# Editing a minibinder against a COX assembly mitochondrial protein

The target was the COX assembly mitochondrial protein from Auriculariales.

Target sequence: MHPLLTDTRREVCKEFVEALEACHASPFKKYTGQCNGIKHELNMCLRHLRVETAEKNRAEARLRKQKFEDSMKENEV

Starting binder sequence: HIHSVLMMLDVKKPLKKVKSEKDALKLKRKIVKSVERKFRRLSGRKAKITGILDEKEATLYVNIYDELSEDEIIDIALEIEDQMFIELL

Here is the predicted structure of the unmutated complex.
Amino acid sequence: MHPLLTDTRREVCKEFVEALEACHASPFKKYTGQCNGIKHELNMCLRHLRVETAEKNRAEARLRKQKFEDSMKENEV
Amino acid sequence: HIHSVLMMLDVKKPLKKVKSEKDALKLKRKIVKSVERKFRRLSGRKAKITGILDEKEATLYVNIYDELSEDEIIDIALEIEDQMFIELL
Repeated sequence: MHPLLTDTRREVCKEFVEALEACHASPFKKYTGQCNGIKHELNMCLRHLRVETAEKNRAEARLRKQKFEDSMKENEV
Repeated sequence: HIHSVLMMLDVKKPLKKVKSEKDALKLKRKIVKSVERKFRRLSGRKAKITGILDEKEATLYVNIYDELSEDEIIDIALEIEDQMFIELL
């Protein structure tokens, strides 16, 4: 089950996600650093998305925390 | 004042390799340690970090506790979520 933010990352940065997944399919490339350029490009794409939605992201983080704490009260008594 | 912030990490891919409770605990500890290192790198602070693994939802719930303001911890945590997305991909 994927959180909504994860789905957005895959959609907005789709070509970089797919490129990194393809690169990681080769353990040789993964462990020799040949995927680092793709990781950098994906990081820049994700940073751009995060900065554009900063206030929304903070509101969502607080909401997730509230829901989590409510769920834990029911389970930790 | 200690503030806490929740991160939610998608662990579906690494969970596919987990065959036992020992493996699940090891995966949780490894990811929590990675989050702690990233928080220290981004903030210069050693936060208290705990994790709860929900195997059914394939989600690791990570709480970060620190004296920074809630907004500061949220901003760092969101950057860490992005870095963990890349790392676990």

Every structure and binding outcome here was a computed prediction, not a measurement.

## Step 1: Asp71Asn

Compared with the starting binder, which served as the first working design, Asp71Asn was predicted to bind about equally well. Asp71, on the binder's third helix, lay against target Arg58 and formed a salt bridge with target Arg62. Asparagine, similar in shape but uncharged, kept the Arg58 contact and hydrogen-bonded to Arg62 instead, suggesting that the charge was dispensable. The edit was not adopted in this step.

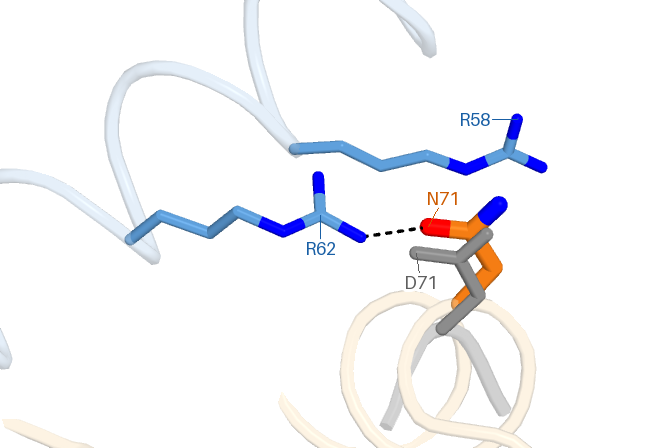
Asp71Asn, with the old side chain in gray, the new one in orange, and target Arg58 and Arg62 in blue. The close-ups each come from a single predicted structure, whose polar contacts are dashed; only those that persist from model to model count as bonds in the text.

## Step 2: Ile74Leu

Applied to this binder, Ile74Leu was predicted to be roughly neutral for binding. Ile74, also on the third helix, nestled against target Arg58, Ala61 and Arg62. Leucine reached the arginines but missed Ala61. Elsewhere, binder Glu70 lost its salt bridge to target Arg62, while binder Phe85 gained contact with target Leu46. A nonpolar side chain of the same size seemed acceptable, but isoleucine stayed.

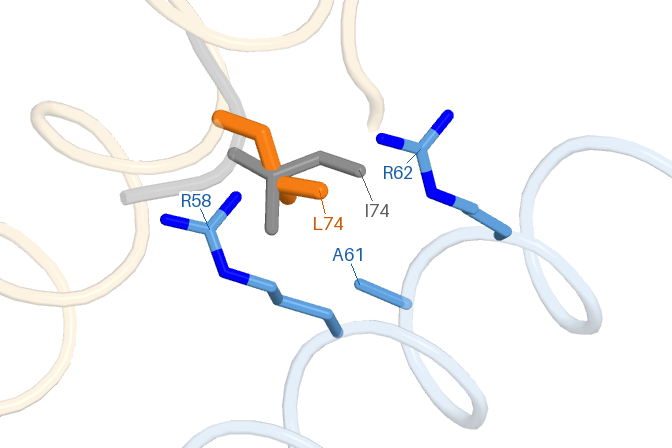
Ile74Leu beside target Arg58, Ala61 and Arg62.

## Step 3: Met8Ala + Lys12Glu + Ile74Glu

Met8Ala + Lys12Glu + Ile74Glu was a probable impairment to modelled binding. Alanine at position 8, on the binder's first strand, still touched target Arg64, and position 12, on its first helix, had no lasting target contact either way. Binder Glu74 formed salt bridges with target Arg58 and Arg62 but gave up Ala61, and binder Glu70 lost its bridge to Arg62.

The glutamates may have competed for that arginine, although no single edit could be blamed. The set was discarded.

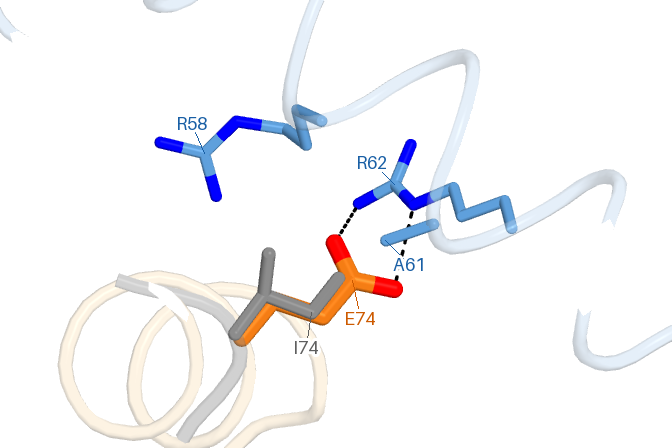
Ile74Glu beside target Arg58, Ala61 and Arg62.

## Step 4: Ile74Tyr

The Ile74Tyr variant was predicted to associate with the target less readily than the working design. Tyrosine lay against target Asn57, Arg58 and Ala61 and hydrogen-bonded to the backbone of Asn57 and Arg58, but lost isoleucine's contact with Arg62. Some packing appeared elsewhere, yet the salt bridges from binder Glu70 to target Arg62 and from binder Glu81 to target Arg64 disappeared. Accommodating the large ring may have disturbed those pairings, and Ile74 was retained.

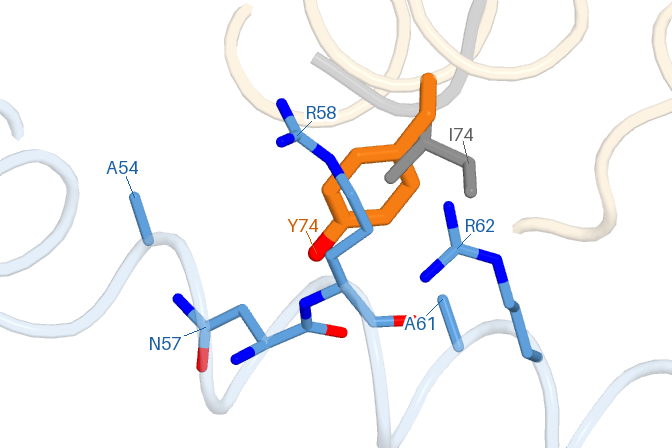
Ile74Tyr among target Ala54, Asn57, Arg58, Ala61 and Arg62.

## Step 5: Met8Glu + Asp71Trp + Ile86Gln

Met8Glu + Asp71Trp + Ile86Gln made the binder far less sticky toward the target in the prediction. Beforehand, binder Met8 had touched target Arg64, and binder Asp71 had paired with target Arg62. Ile86, late in the binder's third helix, had rested against target Lys39, Leu42, Asn43 and Leu46.

The variant could not be placed reliably, so its contacts were unknown. A polar amide facing the target's leucines was one plausible cause, but the bulky tryptophan or the new glutamate could also have been responsible. None was kept.

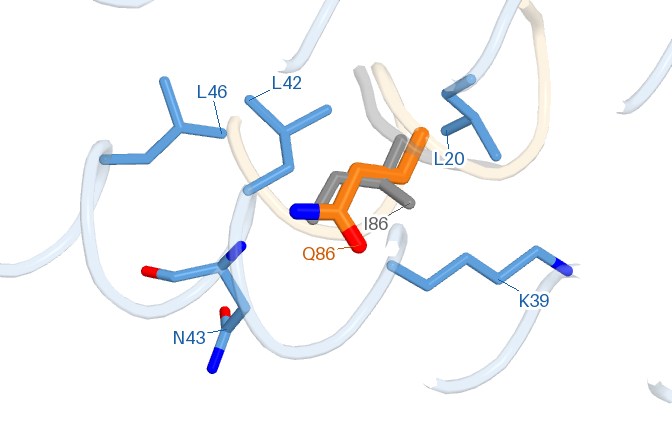
Ile86Gln, with the variant laid onto the earlier design's pose, near target Leu20, Lys39, Leu42, Asn43 and Leu46.

## Step 6: Leu89Asn

Following Leu89Asn, predicted binding was greatly reduced. Leu89, the binder's last residue, sat in a loop and covered target Val17, Leu20 and Glu21. With asparagine there, no dependable arrangement of the complex emerged. Asparagine is close to leucine in size, but burying its amide is costly without hydrogen-bond partners. This single edit therefore pointed to Leu89 as a hydrophobic anchor, and it was left in place.

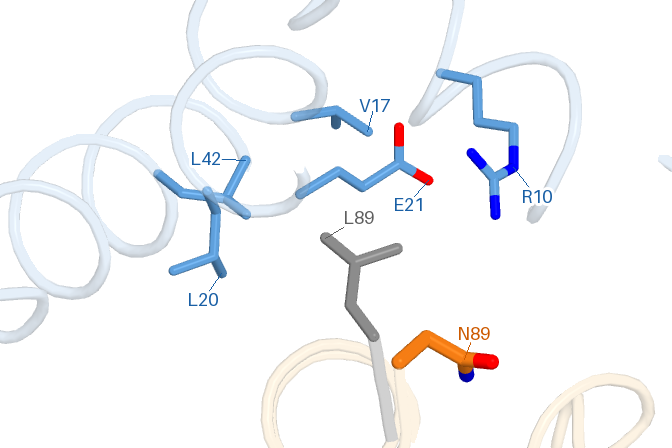
Leu89Asn, overlaid on the earlier design's pose, near target Arg10, Val17, Leu20, Glu21 and Leu42.

## Step 7: Lys30Glu + Ala58Lys + Asp71Asn

Against the working design, Lys30Glu + Ala58Lys + Asp71Asn was predicted to bind better. Binder positions 30, on the second helix, and 58, on the third strand, had no persistent target contact before or after. Binder Asn71 again lay against target Arg58 and traded the Arg62 salt bridge for a hydrogen bond, while binder Phe85 picked up target Leu46.

Since Asp71Asn alone had been neutral, the gain presumably needed at least one of the other edits, though the contacts did not reveal how. All three entered the working design.

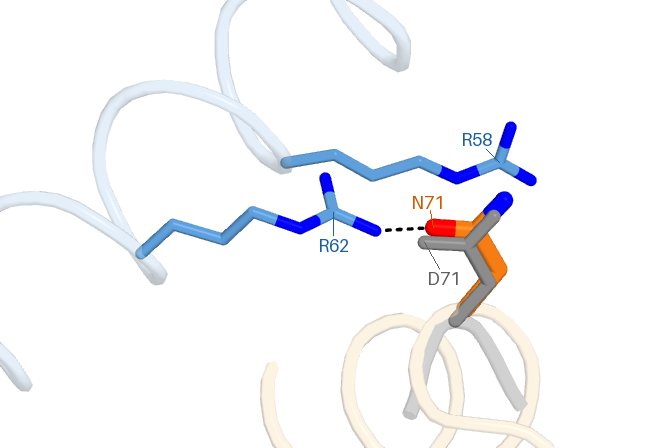
Asp71Asn beside target Arg58 and Arg62.

## Step 8: Leu6Glu

Leu6Glu was predicted to be severely detrimental to binding. Leu6, on the binder's first strand, had fitted against target Arg64, Lys65 and Phe68, and the glutamate variant found no trustworthy position on the target. Arginine and lysine can look like natural partners for an acid, but their charges sit at the ends of long hydrocarbon stems. Those stems and the Phe68 ring probably presented a greasy surface ill suited to a carboxylate. The edit was rejected.

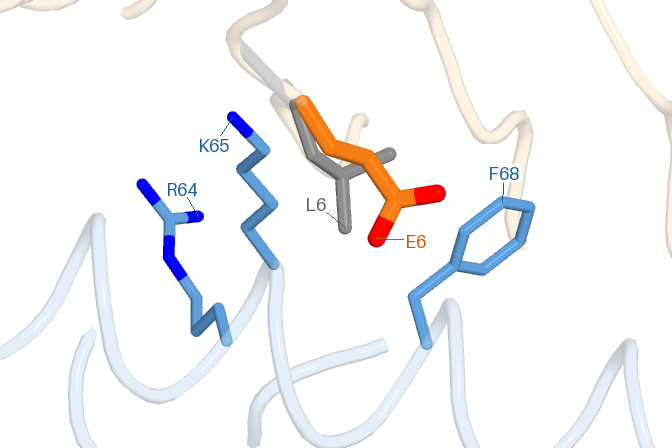
Leu6Glu, overlaid on the earlier design's pose, near target Arg64, Lys65 and Phe68.

## Step 9: Glu70Phe

Glu70Phe amounted to a probable setback for computed binding. Glu70, on the binder's third helix, had formed salt bridges with target Arg62 and Lys65. Phenylalanine still leaned on Arg62 but had no charge to offer. Binder Ser4 also lost its backbone hydrogen bond to target Lys65, and binder Ile74 lost touch with target Arg62. Packing alone apparently could not replace charge pairing here, so Glu70 stayed.

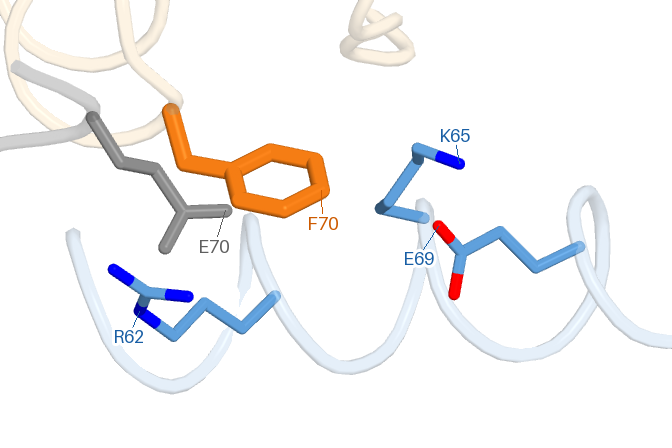
Glu70Phe near target Arg62, Lys65 and Glu69.

## Step 10: Leu6Pro

The Leu6Pro variant was expected to engage the target less readily than the working design. Proline still touched target Arg64 and Lys65 but did not reach Phe68, which also lost contact with binder Tyr61. Binder Glu70 let go of target Arg62 and settled against Lys65. Proline is shorter than leucine and fits poorly in strands, so reduced reach or a distorted backbone could have accounted for the loss. It was not carried forward.

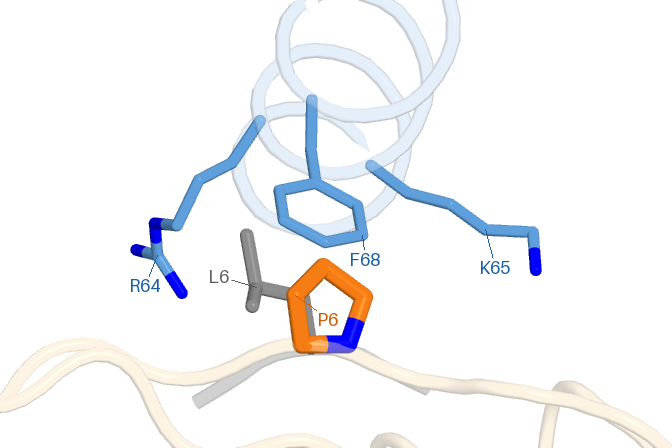
Leu6Pro beside target Arg64, Lys65 and Phe68.

## Step 11: Ile73Leu

Ile73Leu rendered the binder stickier toward the target in the model. Neither side chain at this position on the binder's third helix made sustained contact with the target, and binder Glu70 actually lost its salt bridge to target Lys65. These contacts did not explain the gain, although a change in how the helix sat against the rest of the binder was conceivable. Leu73 joined the working design.

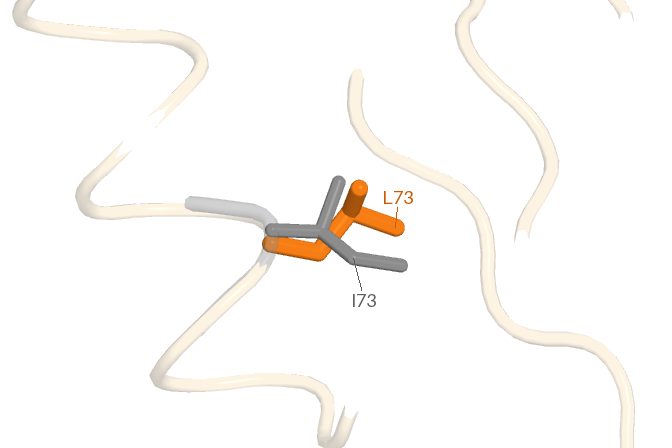
Ile73Leu, with no target residue close enough to be drawn.

## Step 12: Leu6Arg + Asp10Ser + Glu81Gly

After Leu6Arg + Asp10Ser + Glu81Gly, predicted binding was essentially unaltered. The binder nevertheless shifted on the target. Its residue 6 left target Arg64, Lys65 and Phe68 to lie against target Leu4 and form backbone-to-backbone hydrogen bonds with target Pro3 and Leu5. Binder Ser4, Val5 and Met7 also engaged this end of the target. Binder residue 10 only grazed the target in either form, and Gly81 lacked glutamate's salt bridges to target Arg9 and Arg64.

The new backbone pairing may have offset the losses, so the tie did not show that these edits were harmless in the original pose. The working design was unchanged.

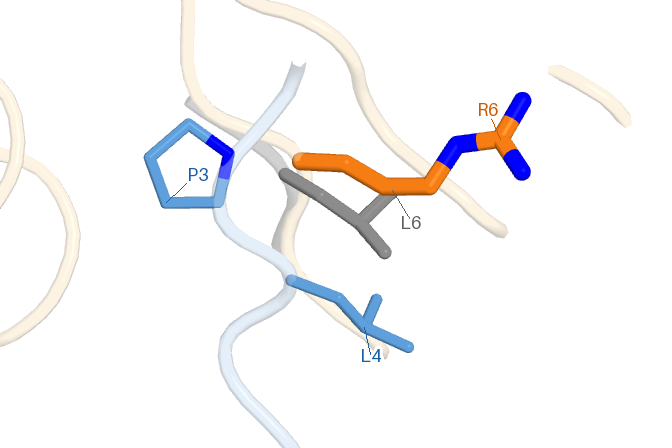
Leu6Arg, with the old binder laid onto the new pose, beside target Pro3 and Leu4.

## Step 13: Glu70Phe

Relative to the working design, which now carried Leu73, Glu70Phe was again predicted to bind worse. Here binder Glu70 had rested on target Arg62 and formed a salt bridge with it. Phenylalanine held no stable target contact, and binder Asn71 came away from target Arg58. The glutamate thus seemed useful even without its bridge to target Lys65, and it was retained.

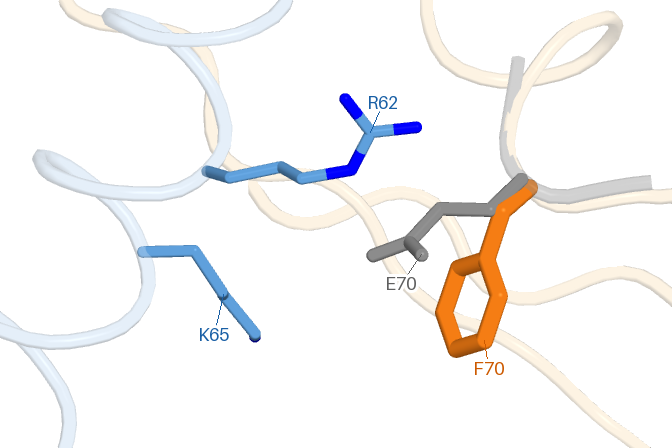
Glu70Phe near target Arg62 and Lys65.

## Step 14: Ser4Gln

In this binder, Ser4Gln was predicted to be detrimental to binding. Ser4, on the binder's first strand, had held target Lys65 through both backbone and side-chain hydrogen bonding. Glutamine kept the backbone bond, but its side chain merely lay against the lysine. Although both residues are polar, the longer one probably placed its polar group beyond the useful spot. Serine stayed.

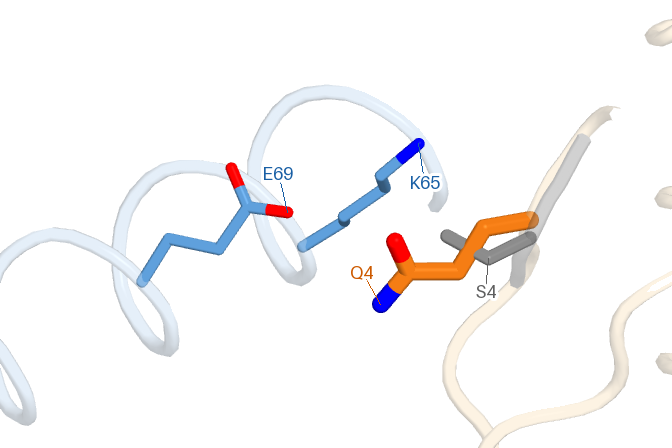
Ser4Gln near target Lys65 and Glu69.

## Step 15: Leu88Phe

Leu88Phe was a probable improvement in modelled binding. Position 88, at the end of the binder's third helix, did not consistently touch the target as either residue. Near the opposite end of that helix, Glu70 regained its salt bridge to target Lys65. The larger ring might have helped to seat the helix, but any such effect was indirect and uncertain. Phe88 was carried into the working design.

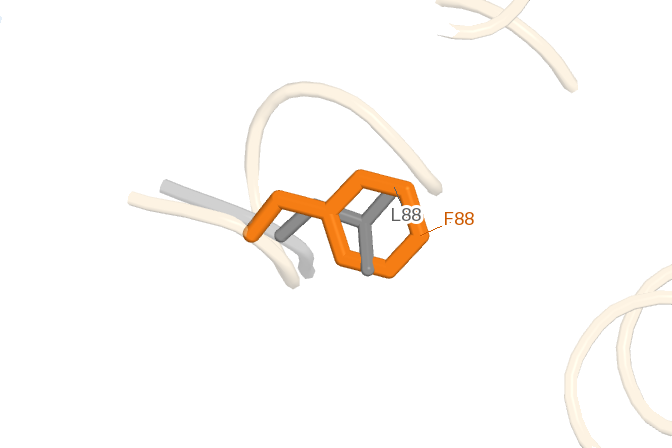
Leu88Phe, with no target residue near enough to appear.

## Step 16: Phe85Gln

The Phe85Gln variant was predicted to associate far less readily than the working design. Phe85, on the binder's third helix, had sat among target Arg9, Arg10, Val17 and Leu46. Glutamine lost all of these and touched target Leu4 instead, and a new salt bridge from binder Glu79 to target Arg50 did not make up the difference. The site appeared to need a broad nonpolar group between its aliphatic residues and arginine stems. Phe85 was kept.

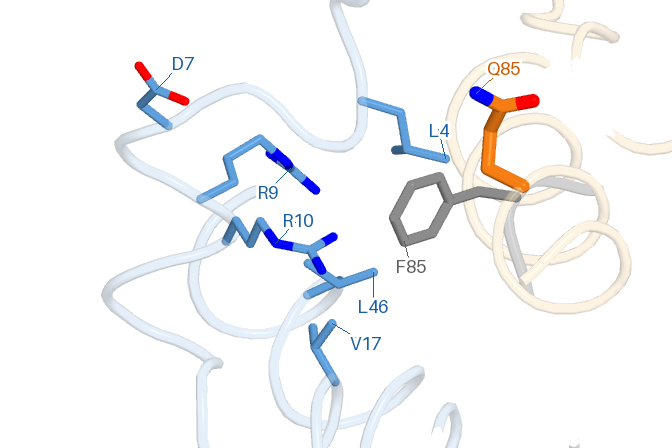
Phe85Gln among target Leu4, Asp7, Arg9, Arg10, Val17 and Leu46.

## Step 17: Met8Ile + Glu70Lys + Asp82Glu

Met8Ile + Glu70Lys + Asp82Glu left the binder much less sticky in the prediction. Binder Ile8 lay against target Ala61 and Arg64, where methionine had only brushed Arg64. Binder Lys70 lost the salt bridges to target Arg62 and Lys65, while Glu82, on the same helix, kept aspartate's bridge to target Arg50 but not to Arg9. The pose shifted, breaking the hydrogen bonds from binder Ser4 and Leu6 to target Lys65 and Arg64, respectively.

Repulsion of Lys70 by the basic surface would have fitted the earlier losses on removing Glu70, but these edits were not separated. All were dropped.

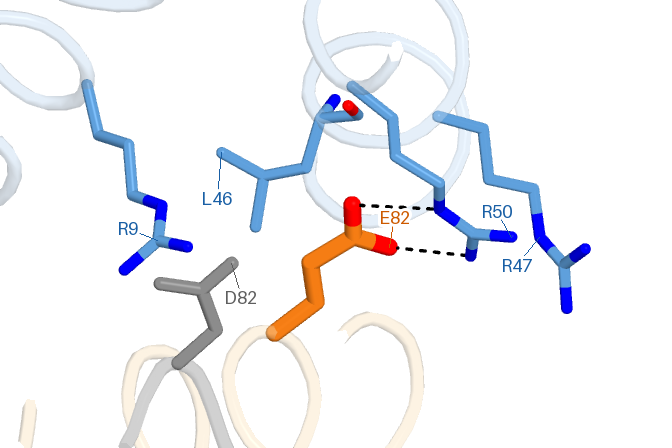
Asp82Glu near target Arg9, Leu46, Arg47 and Arg50.

## Step 18: Glu36Lys

Following Glu36Lys, computed binding was about the same. Position 36, on the binder's second helix, had no regular contact with the target whichever charge it carried, which probably explained the indifference. The edit was not taken up.

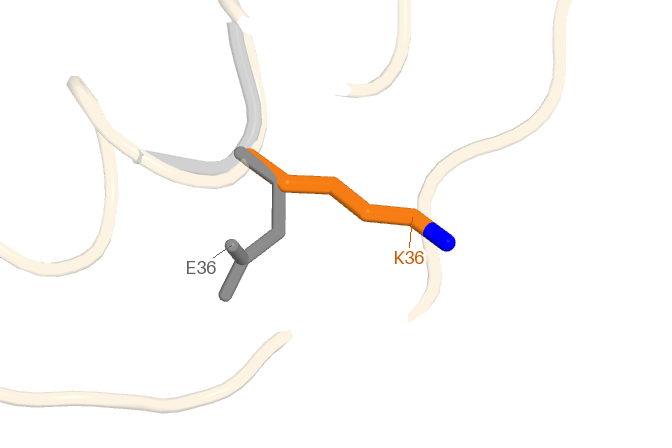
Glu36Lys, with no target residue close enough to be shown.

## The final design

The best design carried Lys30Glu + Ala58Lys + Asp71Asn + Ile73Leu + Leu88Phe. It was predicted to bind far better than the starting binder, and its interface was modelled with confidence.

Final binder sequence: HIHSVLMMLDVKKPLKKVKSEKDALKLKREIVKSVERKFRRLSGRKAKITGILDEKEKTLYVNIYDELSENELIDIALEIEDQMFIEFL

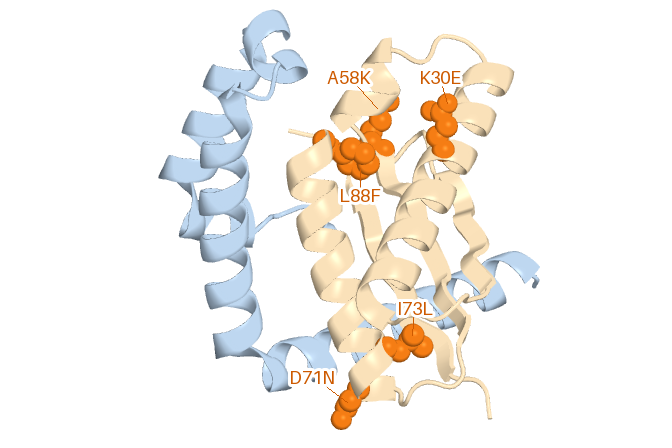
The whole final complex, with the target in pale blue, the binder in pale orange and the side chains that differ from the start as orange spheres.

## What the target wanted from a binder

The predictions favored a helix combining nonpolar anchors with acidic side chains, supported by a strand. The clearest anchors were binder Phe85, against target Arg9, Arg10, Val17 and Leu46; binder Leu89, against target Val17, Leu20 and Glu21; and binder Leu6, against target Arg64, Lys65 and Phe68. Binder Ile86 covered target Leu42 and Leu46, though it was never edited alone. Binder position 74 suited a medium aliphatic residue, either isoleucine or leucine.

Around these anchors, binder Glu70, Asp75, Glu81 and Asp82 paired with the target's basic residues, with direct evidence of value strongest for Glu70. Binder position 71 accepted aspartate or asparagine, while position 4 favored a short serine hydrogen-bonded to target Lys65.

The predictions disfavored single polar replacements of the anchors, proline at binder position 6, tyrosine at 74 and removal of the acid at 70. Every predicted gain included an edit outside the contact surface, so the favored approach was to preserve the anchors and charge pairs while varying the binder residues that did not touch the target.